A nanobody against a gammaproteobacterial DNA-binding protein

A leucine near the end of a helix is the landmark of this site on a DNA-binding protein from Gammaproteobacteria. Around it lie the rest of the helix face, neighbouring loops and a C-terminal strand rich in glutamate.

The target sequence is: MSKIDFSPVNKETSNSFHKQKNLIKKVLAGKSVACEVCKQPLFLVPKNKEGQAYIQCKKACTHIELEVEN

The starting nanobody (VHH) sequence is: EVQLLESGGGEVQPGGSLRLSCAASGFTISTSIMSWYRQAPGKQREWVSVIFTDGSTLYAESVKGRFTISRDNAKNTLYLQMSSLRAEDTAVYYCVRLELRIGPEKMTLKHYWGQGTLVTVKP

Structure prediction before any mutation:
Amino acid sequence: MSKIDFSPVNKETSNSFHKQKNLIKKVLAGKSVACEVCKQPLFLVPKNKEGQAYIQCKKACTHIELEVEN
Amino acid sequence: EVQLLESGGGEVQPGGSLRLSCAASGFTISTSIMSWYRQAPGKQREWVSVIFTDGSTLYAESVKGRFTISRDNAKNTLYLQMSSLRAEDTAVYYCVRLELRIGPEKMTLKHYWGQGTLVTVKP
């Protein structure tokens, strides 16, 4: 009847955010990072509308929005 | 204080060349993401090119093969070499520093804009 234990969910959430942060830093430094889905390179897509920029592969399988500050 | 001072704009014939310069102060360009944007009359600003801290570069499709972004770290100066210029390249060109800022739940690209330099390609 014991039920509980603390789930590792917080660790996985922390690892996911940490990995996304590290991925974004690598791409913005100009390093080659491959999309896990299509294996194509990730790149910065600057956006002319002043709302967002993106990091994505050419098929947008990976698509990470960045806020733009002026 | 971050300052970006563009120069080198002017009038040129189609097919001609110009080199734009951007003197930076208040930060070191070799450790920054540096970029060029442009704004044609009556249009929205558009991205032209970026040079990353490791020296790799990326270009908008409309300028690929004709424009080259580069920097001189000793002079703390960014360049845009433009060749094979066309009427549609007429615009005010802006030097831009991009700074990644990491918050608790979001990441932001801060843009620091120069005042711009006008390039006119005469018909």
């Amino acid at each position: 009847m014991s039920k509980i234990d603390f789930s590792p969910v917080n660790k996985e959430t922390s690892n996911s955010f940490h990995k996304q942060k590290n991925l974004i830093k690598k791409v913005l430094a100009g390093k080659s990072v491959a999309c896990e889905v299509c294996k194509q390179p990730l790149f910065l897509v600057p956006k002319n509308k002043e709302g967002q920029a993106y990091i994505q592969c050419k098929k947008a399988c990976t698509h990470i929005e960045l806020e733009v500050e002026n | 204080e971050v300052q970006l001072l563009e120069s080198g704009g002017g009038e040129v014939q189609p097919g001609g060349s110009l080199r734009l310069s951007c003197a930076a102060s208040g930060f070191t360009i070799s450790t920054s993401i540096m970029s060029w944007y442009r704004q044609a009359p009556g249009k929205q600003r558009e991205w032209v090119s970026v040079i990353f801290t490791d020296g790799s570069t990326l270009y908008a499709e409309s300028v690929k093969g004709r424009f080259t972004i580069s920097r001189d770290n000793a002079k703390n100066t960014l360049y845009l070499q433009m060749s094979s210029l066309r009427a549609e390249d007429t615009a005010v060109y802006y030097c831009v520093r991009l700074e990644l800022r990491i918050g608790p739940e979001k990441m932001t690209l801060k843009h620091y804009w120069g005042q711009g330099t006008l390039v006119t390609v005469k018909p």

All structures and outcomes here are computed predictions, untested by experiment. Residues are numbered sequentially along each chain, not by an antibody scheme.

In the starting design, binder Ile33 (CDR1), Phe52 (CDR2) and Leu100 (CDR3) gather around that leucine, target Leu28. CDR3 also lies across the target helix and pairs its backbone with target Glu67 and Glu69 on the strand, while the framework meets the target loop at Pro46 and Asn48. Each mutant is made from the best design so far and compared with it.

Ile33Glu, in CDR1, is predicted to be damaging. The isoleucine rests against target Leu28, and with glutamate there the nanobody cannot be placed reliably on the target. A carboxylate next to a leucine would probably shed water without gaining a polar partner. Ile33 stays.

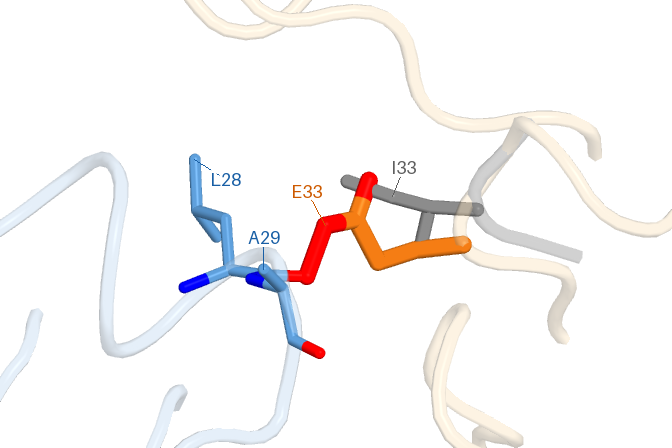
Ile33Glu beside target Leu28 and Ala29, with the old side chain in gray, the new one in orange and target residues in blue. Throughout, dashed lines are the polar contacts of just the one model drawn; the text counts only contacts that most of the models share.

Leu109Gly, in CDR3, is expected to reduce affinity. The backbone of binder Leu109 hydrogen bonds to those of target Glu67 and Glu69, whereas the mutant has no well-defined binding mode. Glycine can make the same bonds in principle, so the likely costs are added flexibility and the missing side chain. The leucine is kept.

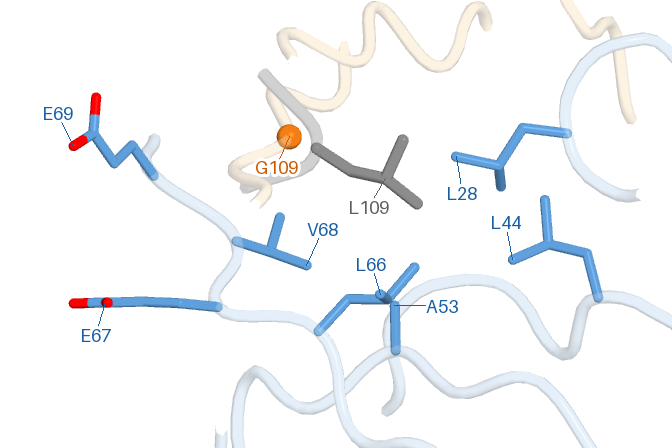
Leu109Gly with target Leu28, Leu44, Ala53 and the strand from Leu66 to Glu69.

Pro104Met and Thr108Val, made together in CDR3, are predicted to be tolerated, with binding about unchanged. Binder Pro104 only grazes target Phe17, and methionine is similarly peripheral, brushing Phe17 and Lys3. Binder Val108, close to threonine in shape, keeps the contact with target Glu67 and adds Glu69. These small differences seem to offer no net gain, and neither replacement is carried forward.

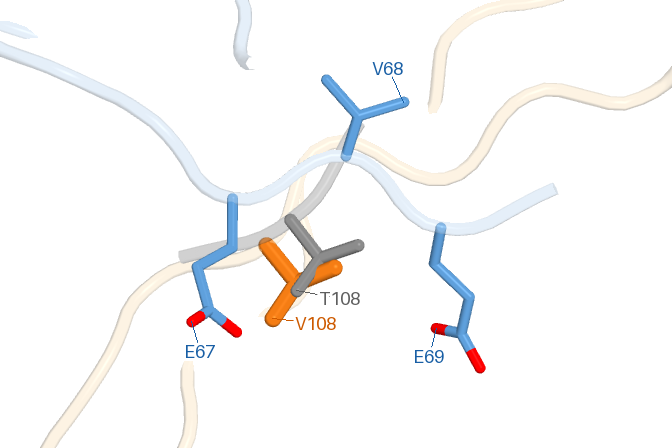
Thr108Val alongside target Glu67, Val68 and Glu69.

The CDR3 mutant Leu100Tyr is predicted to bind worse. The leucine sits against target Ile24 and Leu28 on the helix, and with tyrosine the arrangement of the complex becomes uncertain. A longer, rigid ring with a polar tip may fit poorly against this aliphatic patch. The design retains Leu100.

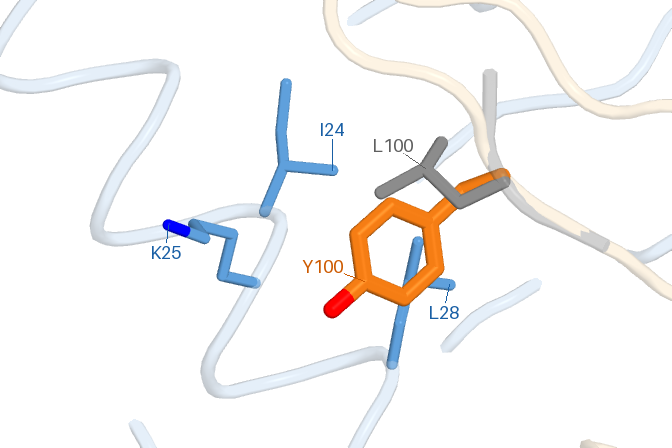
Leu100Tyr facing target Ile24, Lys25 and Leu28.

Lys110Pro, further along CDR3, is predicted to diminish binding. The lysine lies against target Glu69 and Asn70 and hydrogen bonds to the Asn70 backbone. No dependable complex emerges for the mutant. Proline lacks an amide hydrogen and restricts the backbone, so it plausibly distorts the stretch that pairs with the target strand. It is not adopted.

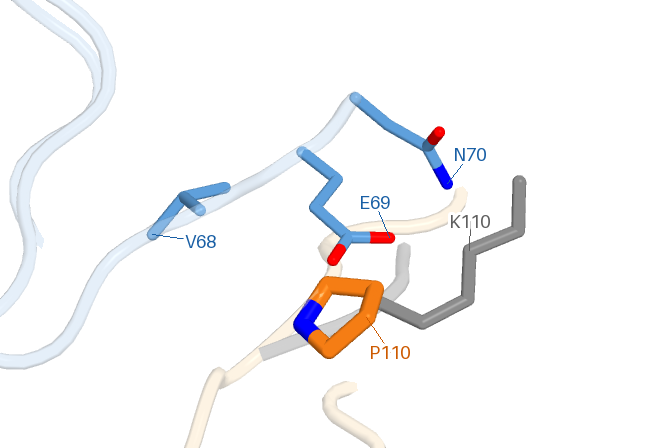
Lys110Pro next to target Val68, Glu69 and Asn70.

With Phe52Asp in CDR2, the nanobody is expected to be a weaker binder. The phenyl ring covers target Leu28 and Gly30 where the helix ends, while the mutant's position on the target is left in doubt. A short, charged side chain is presumably a poor substitute for a broad nonpolar face. Phe52 remains.

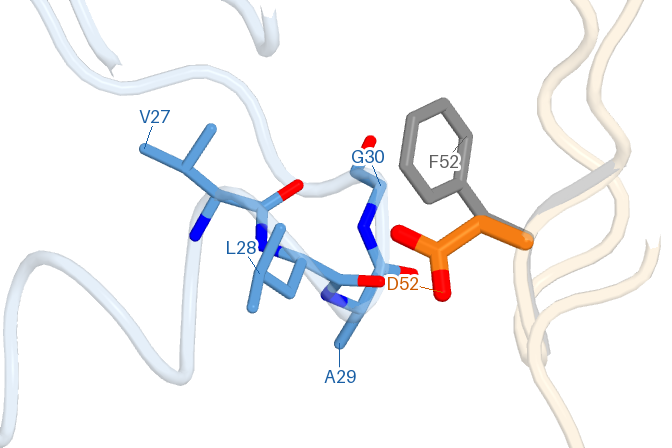
Phe52Asp, laid onto the earlier design's pose, with target Val27, Leu28, Ala29 and Gly30.

Leu109His, in CDR3, is predicted to be damaging. Leucine supports backbone pairing with target Glu67 and Glu69, but the histidine complex is too uncertain for its contacts to be read. Since both glycine and histidine fall short, the position seems to need nonpolar bulk as well as a backbone able to pair. Leu109 is again kept.

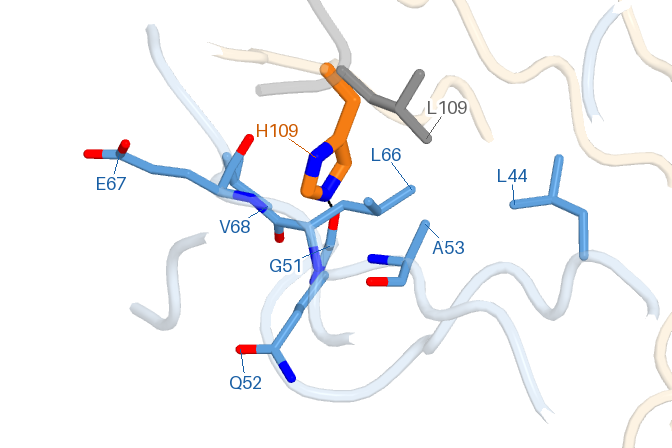
Leu109His among target Leu44, Ala53, Leu66, Glu67 and Val68.

Asp54Phe in CDR2, combined with His111Arg in CDR3, is expected to leave affinity about the same. Binder Asp54 touches target Gly30; phenylalanine instead leans on target Lys31 and makes a backbone hydrogen bond with Ala29. Binder Arg111 preserves the histidine's contact with target Val68 and its backbone bond with Glu69, but brings a positive charge near target Lys47. Elsewhere, binder Thr108 gains a hydrogen bond to target Glu69, and binder Trp113 shifts its bond with target Asn70 to that residue's backbone. Gains and costs may cancel, or each may be small. Neither replacement is retained.

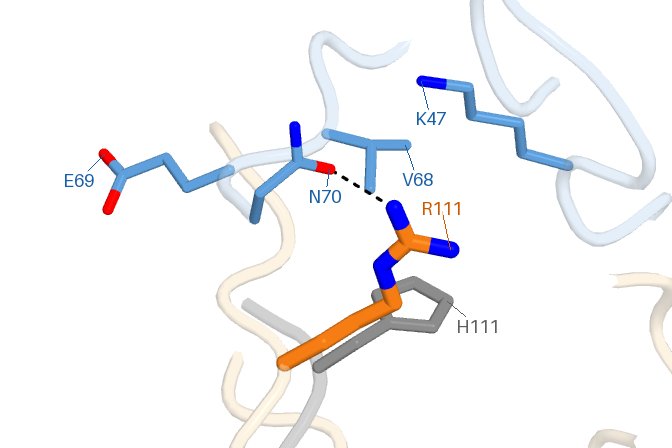
His111Arg with target Lys47, Val68, Glu69 and Asn70.

The CDR3 pair Leu100Tyr and Ile102Asp is predicted to diminish binding. Both original residues lie on the target helix, binder Leu100 against Ile24 and Leu28, and binder Ile102 against Lys21 and Lys25. The mutant finds no convincing placement. Aspartate might seem suited to those lysines, but it does not rescue the tyrosine, which is already unfavorable alone, and its own effect cannot be separated. The starting design is still the best design so far.

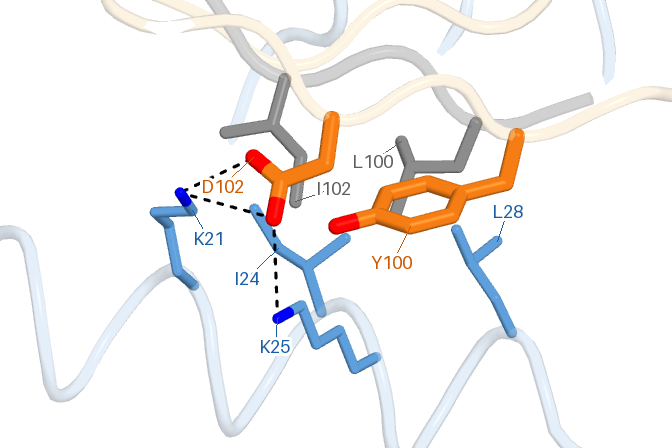
Leu100Tyr and Ile102Asp along target Lys21, Ile24, Lys25 and Leu28.

Met107Phe, in CDR3, is expected to enhance affinity greatly. Methionine contacts target Phe17, Lys21 and Ile24, with its backbone bonded to that of Glu67. Phenylalanine keeps all of this and also reaches target Gln20 and Leu66, so the ring appears to fill the groove between helix and strand more completely. Binder Asp54 gains a backbone bond with target Ala29 and binder Ile102 now meets target Phe17, while binder Thr108 loses its contact with target Glu67. This mutant becomes the best design so far.

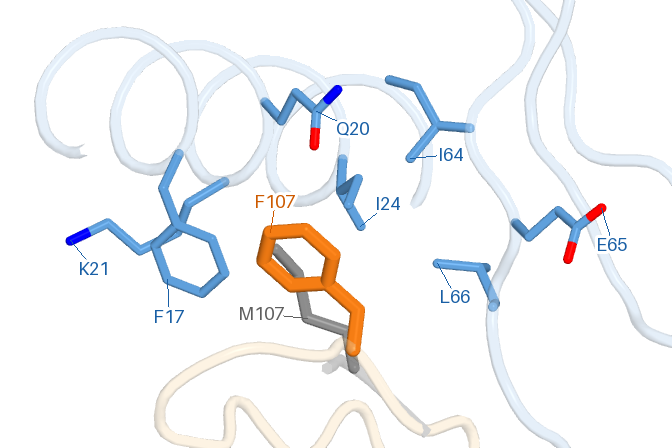
Met107Phe with target Phe17, Gln20, Lys21, Ile24, Ile64 and Leu66.

Leu58Ile, in CDR2, is predicted to be advantageous. Leucine makes only glancing contact with target Leu44, whereas isoleucine settles against target Pro46, and binder Trp47 gains contact with target Asn48. Moving the branch closer to the backbone probably gives a closer fit to this loop at the same side-chain size. Ile58 is carried forward with Phe107.

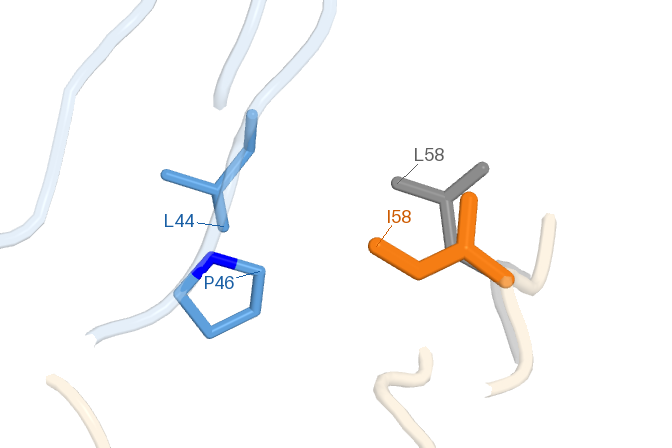
Leu58Ile near target Leu44 and Pro46.

A mutant carrying Leu100Val and Ile102Thr in CDR3 is predicted to bind far worse. The shorter valine still touches target Leu28 but no longer reaches Ile24. Threonine keeps the isoleucine's contacts with target Phe17 and Lys21, though with a smaller, more polar surface. Further away, binder Trp47, Ile58 and His111 lose their packing against target Asn48, Pro46 and Val68, respectively. Thinner coverage of the helix may shift the whole nanobody, but neither replacement can be blamed alone. Both are dropped.

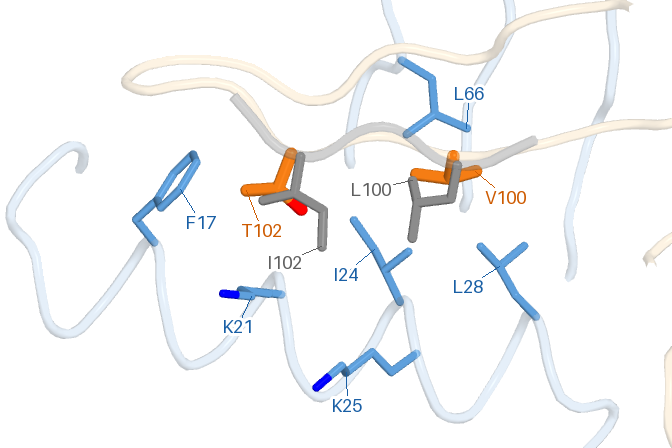
Leu100Val and Ile102Thr with target Phe17, Lys21, Ile24, Lys25 and Leu28.

Ile29Val in CDR1 and Asp54Arg in CDR2 are together predicted to boost binding. Binder position 29 has no persistent contact with the target before or after. Binder Arg54 keeps the aspartate's packing and backbone bond with target Ala29, and exchanges contact with Gly30 for Lys31. Its long chain may pack usefully along that lysine, yet the like charges are close, so the contacts do not fully explain the gain or assign it to one replacement. Both join the best design so far.

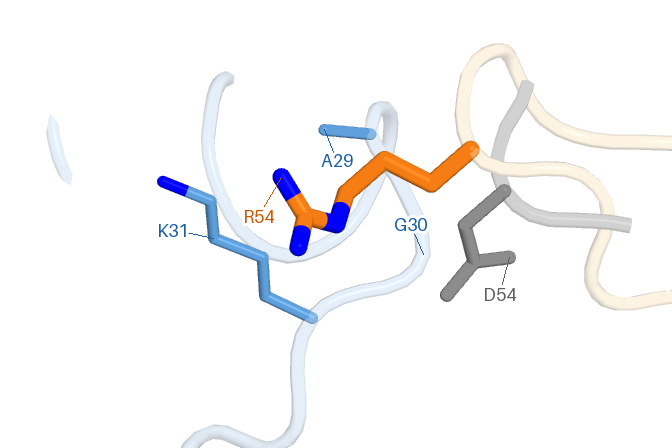
Asp54Arg beside target Ala29, Gly30 and Lys31.

Phe107Met with Leu109Ile, both in CDR3, is expected to reduce affinity sharply. Methionine holds on to target Phe17, Lys21 and Ile24 but gives up Gln20, Ile64, Leu66 and the backbone bond with Glu67. Binder Ile109, like the leucine in this design, touches target Leu66 and pairs with Glu67 and Glu69. Binder Lys110 and Trp113 lose their hydrogen bonds to target Asn70, binder Ile102 trades target Phe17 for Lys25, and binder Thr108 gains contacts with the strand. Given the earlier result for Met107Phe alone, losing the ring is the likely main cause, although isoleucine may contribute. Phe107 and Leu109 stay.

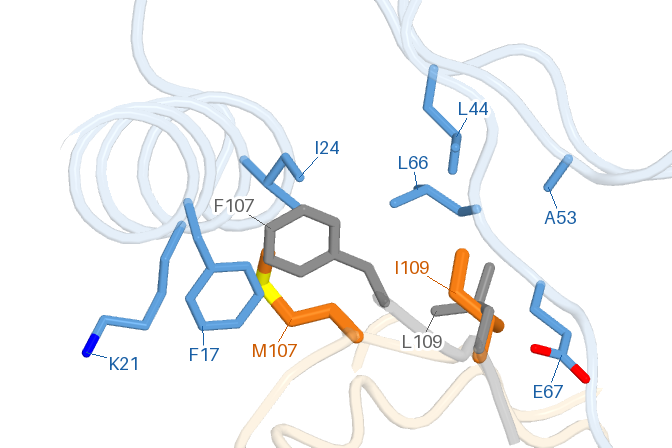
Phe107Met and Leu109Ile with target Phe17, Lys21, Ile24, Leu44, Leu66 and Glu67.

Phe52Gln, in CDR2, is predicted to be severely damaging. In the best design so far the ring spans target Leu28, Ala29, Gly30 and Leu44, while glutamine makes no lasting contact. Taken with the aspartate mutant, this suggests that losing the nonpolar ring is costly even when no charge is introduced. The phenylalanine is retained.

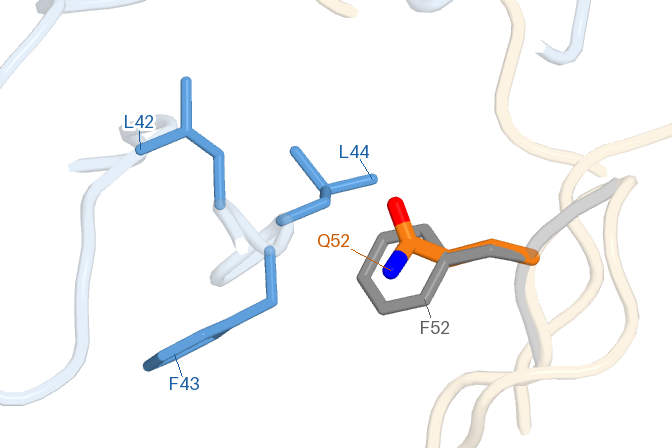
Phe52Gln, with the old binder laid onto the new pose, near target Leu42, Phe43 and Leu44.

The CDR3 mutant Phe107Trp is expected to be a weaker binder. Tryptophan keeps the backbone bond with target Glu67 and most of the groove contacts, and adds a hydrogen bond to target Gln20, but loses touch with Ile64. The larger ring probably seats less well, at a cost the new bond does not repay. Phe107 stays.

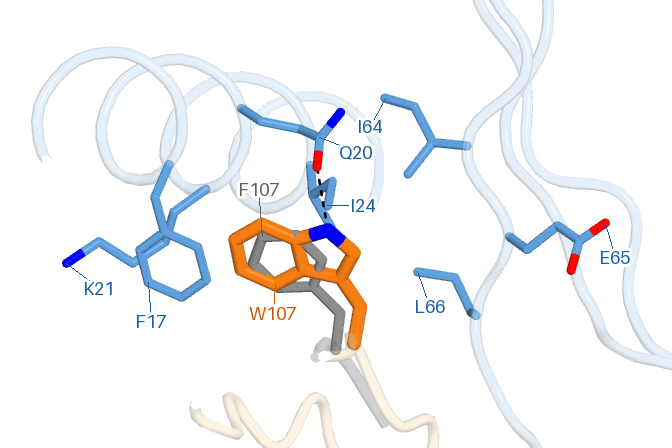
Phe107Trp with target Phe17, Gln20, Lys21, Ile24, Ile64 and Leu66.

The best design overall carries Ile29Val, Asp54Arg, Leu58Ile and Met107Phe. It is predicted to bind far better than the starting design, and its interface is modelled with confidence.

Its sequence is: EVQLLESGGGEVQPGGSLRLSCAASGFTVSTSIMSWYRQAPGKQREWVSVIFTRGSTIYAESVKGRFTISRDNAKNTLYLQMSSLRAEDTAVYYCVRLELRIGPEKFTLKHYWGQGTLVTVKP

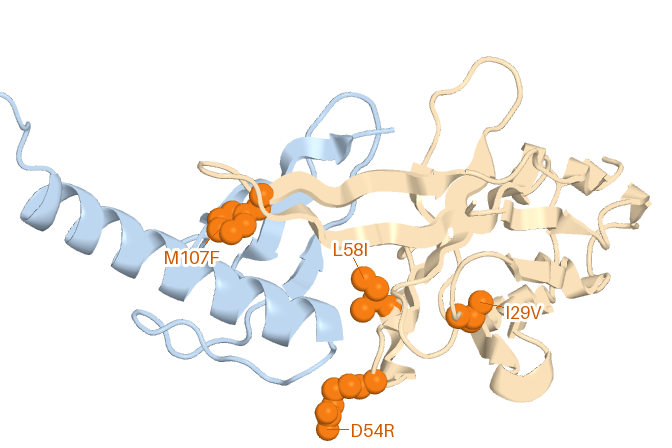
The whole final complex, with the target in pale blue, the binder in pale orange and the side chains that differ from the start as orange spheres.

Against this target, the predictions favor closely fitted nonpolar side chains along the helix. At binder position 107, phenylalanine suits the groove lined by target Phe17, Ile24, Ile64 and Leu66 better than either methionine or tryptophan. Around target Leu28, the favored binder residues are isoleucine at 33, phenylalanine at 52 and leucine at 100. Isoleucine is preferred to leucine at binder position 58, beside target Pro46.

The predictions also favor a CDR3 whose backbone at 107, 109 and 111 pairs with target Glu67 and Glu69, with a nonpolar side chain such as leucine at 109. Binder positions 54, 104, 108 and 111 appear more permissive, though each is varied only alongside another replacement, and Arg54 is favored in company with Val29. The binder choices to avoid are charged or polar residues at 33 and 52, tyrosine at 100, smaller side chains at 100 and 102 together, glycine or histidine at 109, and proline at 110.